# Mutating a nanobody against a bacterial terminase

The target is a bacterial terminase, possibly a single domain of it: MKPPKYLKRPGRQLFRRIQAEYGITDAGGIALLVRAAECQDRLAAAWKIIDEEGEVTRDRYGNSRLHPAMALEKDARAGFLQAMKQLNLDVEPLKSPGRQGKKF

The binder starts as this nanobody: QVQLQESGGGLVQAGGSLRLSCAASGSISRLNAVGWYRQAPGKQRELVAHSILGMVTSYADSVKGRFTISRDNAKNTVYLQMNSLKPEDTAVYYCNAEKWDRDGDLVEYWGQGTQVTVSS

Predicted structure:
Amino acid sequence: MKPPKYLKRPGRQLFRRIQAEYGITDAGGIALLVRAAECQDRLAAAWKIIDEEGEVTRDRYGNSRLHPAMALEKDARAGFLQAMKQLNLDVEPLKSPGRQGKKF
Amino acid sequence: QVQLQESGGGLVQAGGSLRLSCAASGSISRLNAVGWYRQAPGKQRELVAHSILGMVTSYADSVKGRFTISRDNAKNTVYLQMNSLKPEDTAVYYCNAEKWDRDGDLVEYWGQGTQVTVSS
């Protein structure tokens, strides 16, 4: 299954890697994998902003504030973990074809 | 730029245990993946273990059940716990990290390696 064309490089890389390791082919599993890939794109975008601008900024009154990208990172990470949990991918991949790696 | 430094290698008797550490110069929670590779003399470097965002782990078949990858985000350190060591585990072990850079490229970083020698 090809990743959706709107995914950026981080999401496409995650999609291909997970699909290859676990052989996900069912429609429900692919939908969850797409959602995880979307979250990875958002994570990479947030990481780029934080790397460029730092975790802490100053508002117009001089007060220190967490960069808004920190909230974006938190939300995207939670979405990623939720999708991975629903895929049950906290287990090692099996060598057999198809999705069989939901447990060790 | 991510700098990785391994430690914890050494000589150990077969059946023994060893824990490798990999200290990173920056946040490991923002790395795409971290992992351990090894290279025995005259062989190609091979994957031992990797972890994507600390959630999806994978192990080489030869080490499954014996080795465990883990991390401490507060210390920016990745670990490899190696139990039931065999002489064939003898190799230089390298820490590896993957990071998406500012240009959207996936960049790999490597440590200098730490020697693990398992005597029979």

The site is mostly helical. It includes the target's hydrophobic Leu43, Trp47, Phe80, Leu81 and Met84, basic Arg9, Arg17, Lys48 and Arg77, and acidic Asp51 and Glu55.

All structures and binding outcomes here are computational predictions, not measurements. Residues are numbered sequentially along each chain, without an antibody scheme. Each design is compared with the parent sequence, the best so far.

## Gly104 to Asp and Leu106 to Tyr

What do an acid and an aromatic ring do in CDR3? The modelled interface deteriorates sharply. Gly104's backbone hydrogen-bonds to target Arg9 and Leu106 rests against target Gln13, whereas the mutant cannot be placed reliably. Neither mutation can be blamed alone.

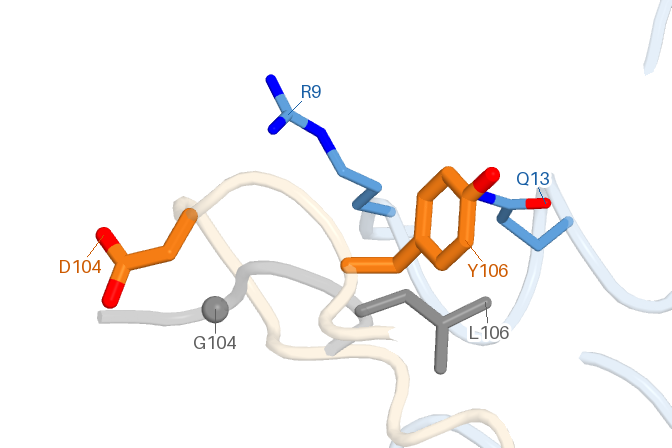
Gly104 to Asp and Leu106 to Tyr, with old side chains gray, new ones orange, and target Arg9 and Gln13 blue. Dashes in these pictures mark polar contacts in a single prediction; the description keeps to bonds found in a majority of the models.

## Trp100 to Tyr and Gly104 to Asp

What if Asp104 accompanies a smaller ring at 100? Predicted affinity increases, and both mutations are kept. Tyr100 loses tryptophan's contact with target Arg9 but stays against Pro10 and Gln13, adding a hydrogen bond to the latter. Asp104 trades glycine's backbone bond for a salt bridge to target Lys48 and contact with Pro10. Either new polar interaction could contribute.

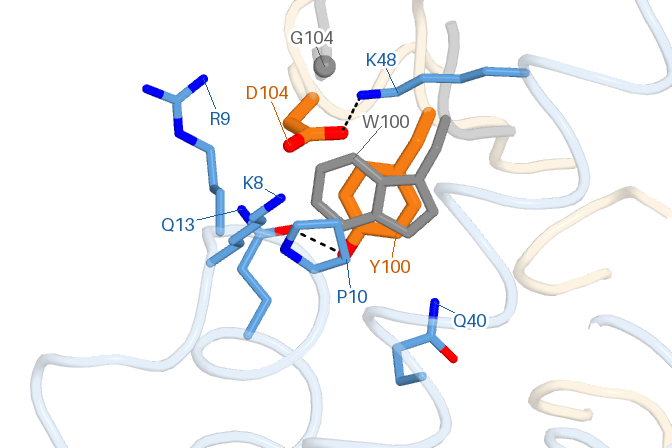
Trp100 to Tyr and Gly104 to Asp, with target Pro10, Gln13 and Lys48.

## Tyr100 to Gln and Asp105 to Lys

How does CDR3 take losing a ring and reversing a charge? This design comes out far behind in the prediction. The nanobody shifts, and neither new residue holds a steady contact. Tyr100's interactions disappear, as does Asp105's salt bridge to target Arg9, which lysine would probably repel.

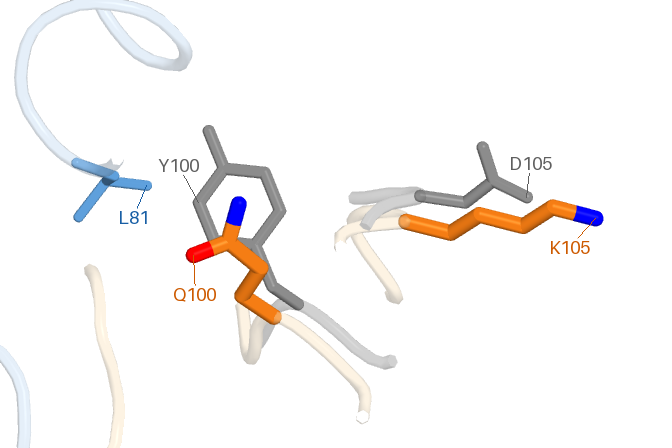
Tyr100 to Gln and Asp105 to Lys, with target Leu81 and the parent overlaid on the new pose.

## Ser58 to Asp and Tyr100 to Ser

What about an acid in CDR2 and a small hydroxyl side chain at 100? Predicted affinity decreases steeply. Ser58 only grazes target Glu21, while Asp58 presses a like charge against it. Ser100 touches target Ala44 instead of Pro10 and Gln13. Both repulsion and lost ring packing are plausible costs.

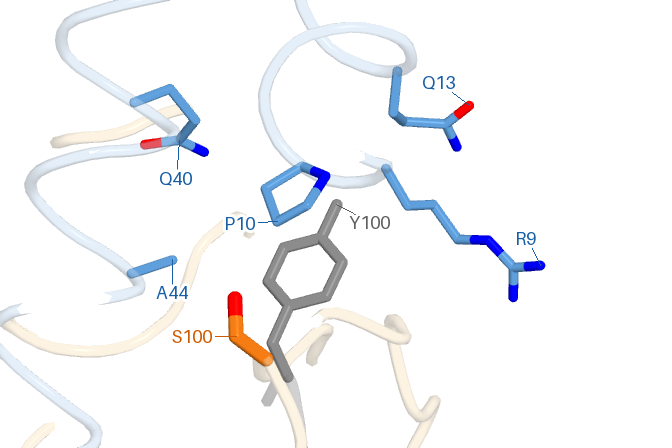
Tyr100 to Ser, with target Pro10, Gln13 and Ala44.

## Leu53 to Ile

Does moving a side-chain branch in CDR2 matter? The modelled interface improves, and Ile53 joins the parent sequence. Both isomers sit against target Leu43, Trp47 and Phe80, while the binder's Met55 and Val56 lose some packing. Isoleucine may fit this hydrophobic patch better, but the contacts do not explain the gain.

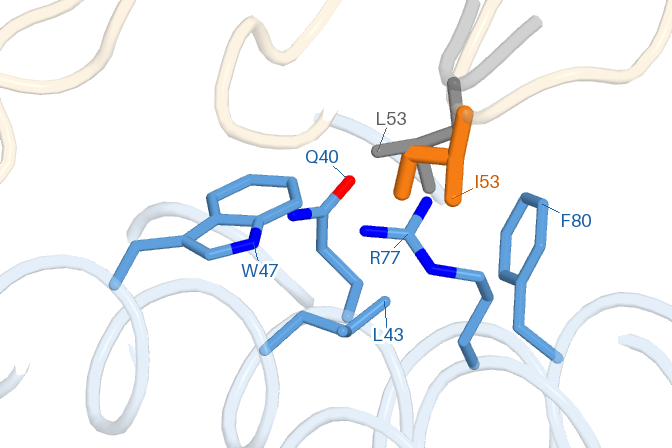
Leu53 to Ile, with target Leu43, Trp47 and Phe80.

## Arg30 to Ser and Tyr100 to Trp

What follows from a shorter CDR1 side chain and tryptophan's return? Predicted binding weakens greatly, leaving no dependable pose. Arg30 lies along target Trp47 and Ile50 and forms salt bridges with Asp51 and Glu55, a job for which serine lacks both reach and charge. Tyr100's hydroxyl goes too.

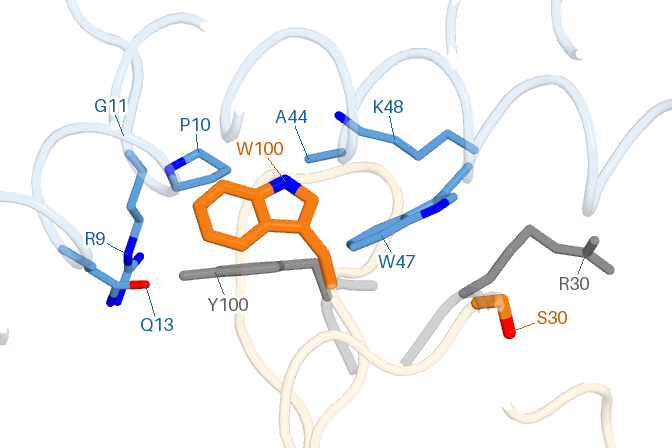
Arg30 to Ser and Tyr100 to Trp, overlaid on the parent's pose, with target Pro10, Gln13 and Trp47.

## Arg30 to Lys and Asp104 to Pro

How do a different base and a rigid loop residue fare? They fall far behind in the prediction, with no trustworthy placement. Lysine keeps the charge but may not span two target acids as arginine does. Proline cannot replace Asp104's salt bridge to target Lys48 and may distort CDR3.

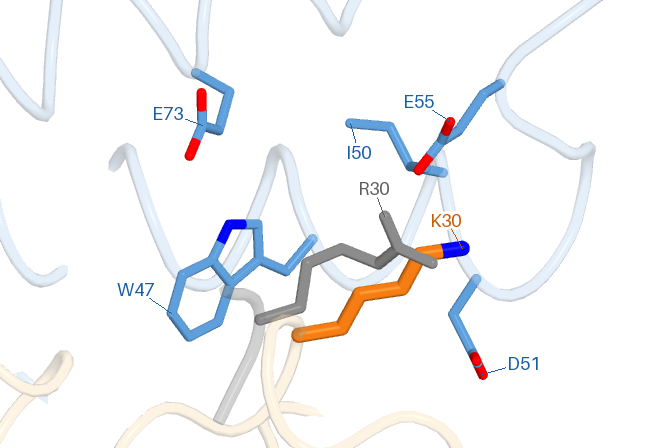
Arg30 to Lys, with target Trp47, Asp51 and Glu55.

## Tyr100 to Trp

What does tryptophan do alone? The modelled interface deteriorates markedly. The nanobody repositions, and residue 100 leaves target Pro10 and Gln13 for Leu81 and Gln82. Tryptophan does occupy the original patch in the starting design, so the strong preference for tyrosine may depend on neighbors such as Asp104.

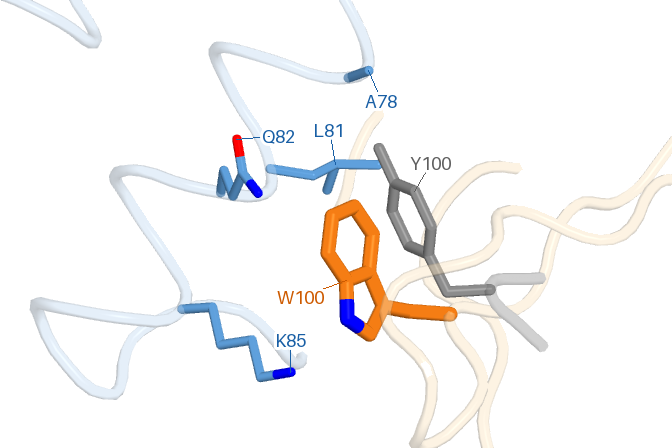
Tyr100 to Trp, with target Leu81 and Gln82 and the parent overlaid on the new pose.

## Ser58 to Ile and Leu106 to Met

How do these two hydrophobic replacements perform? Predicted affinity drops sharply, and the binding pose becomes uncertain. Ser58 only brushes target Glu21 and Val91, and Leu106 now hardly reaches target Gln13, so lost contacts explain little.

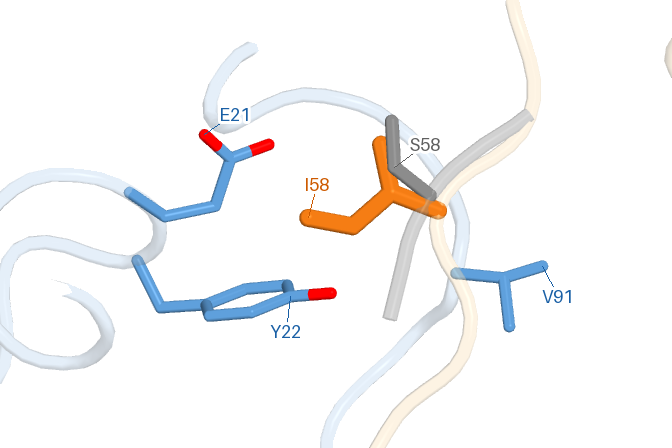
Ser58 to Ile, overlaid on the parent's pose, with target Glu21, Tyr22 and Val91.

## Thr57 to Val and Asp104 to Gly

What happens when a hydroxyl and an acid are removed? The design comes out behind in the prediction. Val57 preserves the backbone hydrogen bond to target Tyr22, but Gly104 gives up target Pro10 and the Lys48 salt bridge. That makes position 104 the likelier cause.

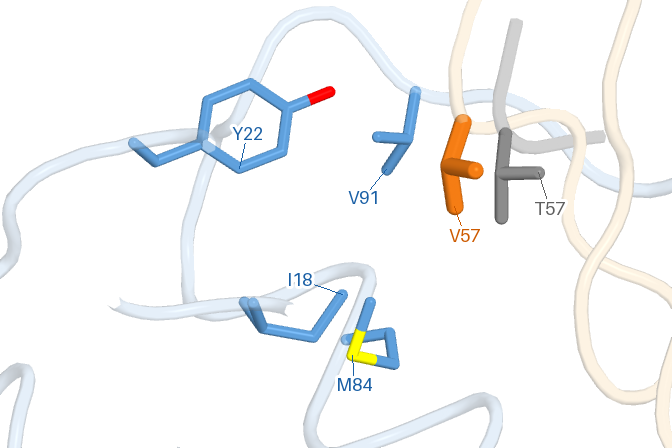
Thr57 to Val, with target Ile18, Tyr22 and Met84.

## Lys99 to Arg

Are the two bases interchangeable here in CDR3? Predicted affinity decreases. Both pair with target Asp51, but with arginine the nanobody moves and its Thr57 loses the bond to target Tyr22. The bulkier group may keep one interaction at another's expense.

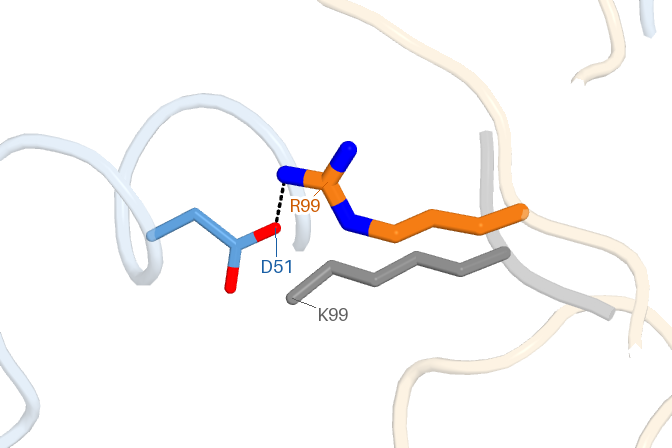
Lys99 to Arg, with target Asp51.

## Ala33 to Ser and Gly54 to Asp

What do a hydroxyl in CDR1 and an acid in CDR2 bring? The modelled interface improves, and both mutations carry forward. Where Gly54 merely skims target Leu81, Asp54 forms a salt bridge with target Arg77. The binder's Asn32 also gains contact with target Trp47. Residue 33 makes no lasting contact either way, so the bridge is the likelier contributor, though it is not tested alone.

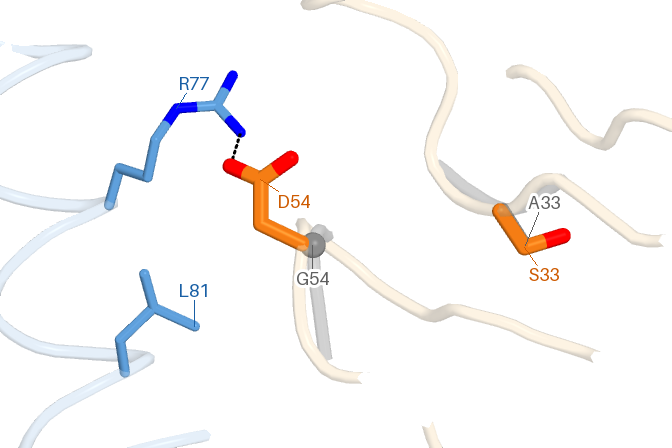
Ala33 to Ser and Gly54 to Asp, with target Arg77 and Leu81.

## Ile53 to Tyr and Glu98 to Tyr

How does the interface respond to two more tyrosines? It deteriorates severely in the model, which finds no convincing pose. Tyr53 may be too large for isoleucine's place against target Leu43, Trp47 and Phe80, and Tyr98 cannot reproduce glutamate's salt bridge to target Arg17.

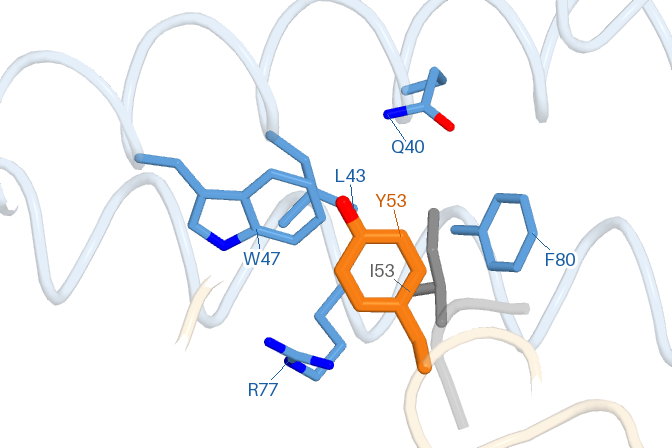
Ile53 to Tyr, overlaid on the parent's pose, with target Leu43, Trp47 and Phe80.

## Arg30 to Gly

What if this side chain alone is removed? Predicted affinity plunges, and no reliable pose remains. Glycine offers neither arginine's packing against target Trp47 and Ile50 nor its bridges to Asp51 and Glu55. This suggests Arg30 is an anchor, although added loop flexibility could also hurt.

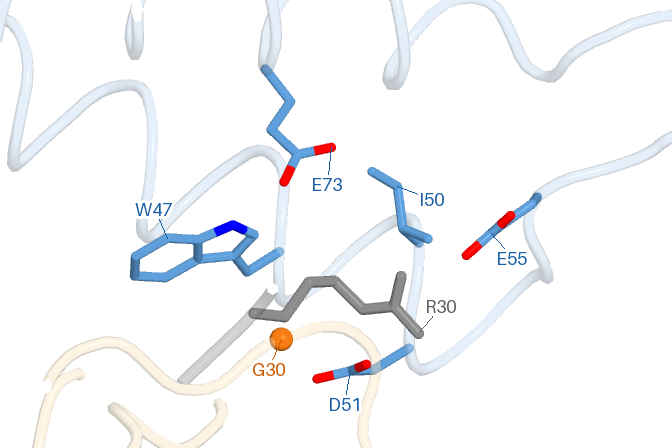
Arg30 to Gly, overlaid on the parent's pose, with target Trp47, Ile50, Asp51 and Glu55.

## Arg102 to Ser

And what about shortening an arginine in CDR3? The prediction is about level despite a shift in pose, and the parent sequence stays. Both residues make only glancing contact with target Lys48, so there is probably little to lose.

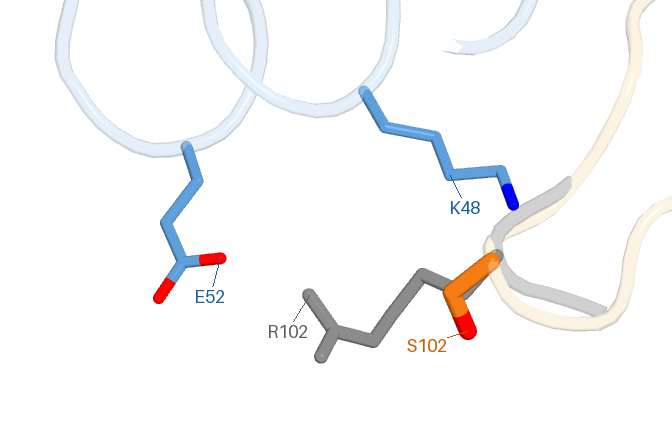
Arg102 to Ser, with target Lys48 and Glu52.

## Met55 to Ile and Val107 to Glu

What comes of branching in CDR2 and another acid in CDR3? This design lands far behind in the prediction. Ile55 adds target Phe80 and Asp90 to methionine's contacts with Leu81 and Met84, but the nanobody shifts and Asp54 loses its bridge to target Arg77. Residue 107 has no stable contact before or after. The extra packing apparently cannot compensate.

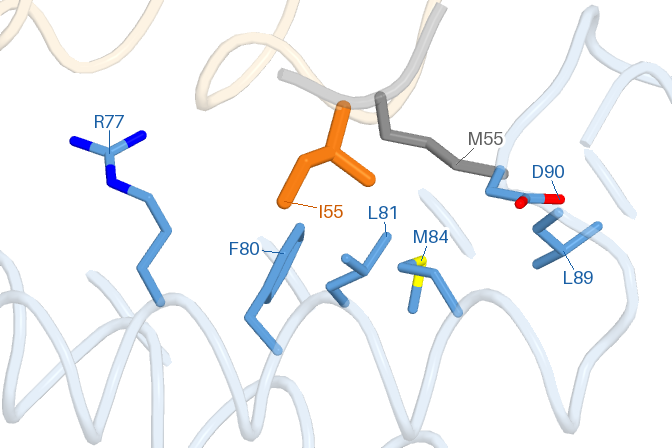
Met55 to Ile, with target Phe80, Leu81, Met84 and Asp90.

## Asp54 to Gly and Val107 to Glu

What if the negative charge moves from 54 to 107? Predicted affinity decreases greatly, and the pose changes. Gly54 loses the bridge to target Arg77, while Glu107 again finds no steady partner. Both Glu107 designs lose that bridge, so its value cannot be separated from an indirect cost of glutamate.

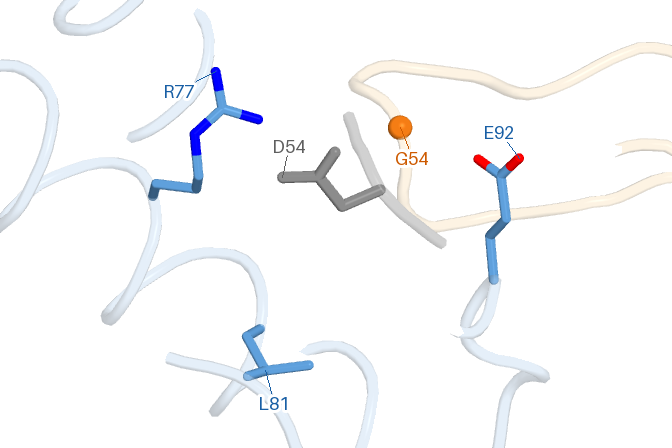
Asp54 to Gly, with target Arg77, Leu81 and Glu92.

## What this terminase wants from a binder

The best design, far ahead of the start in the prediction, combines Ala33 to Ser, Leu53 to Ile, Gly54 to Asp, Trp100 to Tyr and Gly104 to Asp: QVQLQESGGGLVQAGGSLRLSCAASGSISRLNSVGWYRQAPGKQRELVAHSIIDMVTSYADSVKGRFTISRDNAKNTVYLQMNSLKPEDTAVYYCNAEKYDRDDDLVEYWGQGTQVTVSS

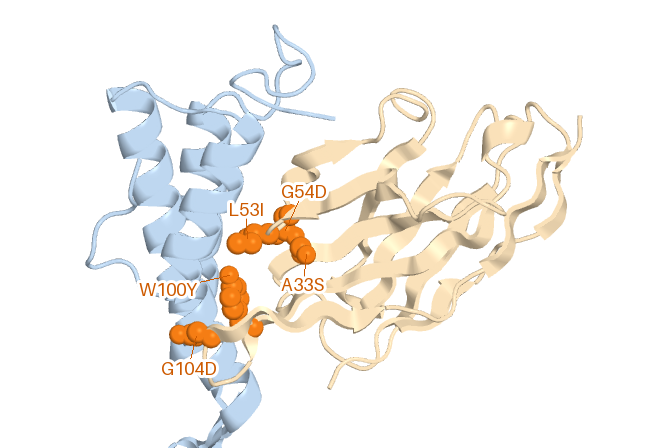
The final complex, with the target pale blue, the binder pale orange and mutated side chains as orange spheres.

The predictions favor aliphatic side chains on the hydrophobic patch: Ile53 against target Leu43, Trp47 and Phe80, and Met55 against target Leu81 and Met84. They also favor two residues that combine packing with polar bonds: Arg30, reaching along target Trp47 to Asp51 and Glu55, and Tyr100, at target Pro10 and Gln13.

Complementary charges complete the modelled interface. The binder's Asp54, Glu98, Asp104 and Asp105 meet target Arg77, Arg17, Lys48 and Arg9, respectively, and its Lys99 meets target Asp51. Binder position 102 tolerates serine.

Single mutations in the binder argue against Gly30, Arg99 and Trp100. Paired mutations suggest, less firmly, avoiding a bulky ring at 53, a non-aromatic residue at 100, lysine at 105, and acids at 58 or 107.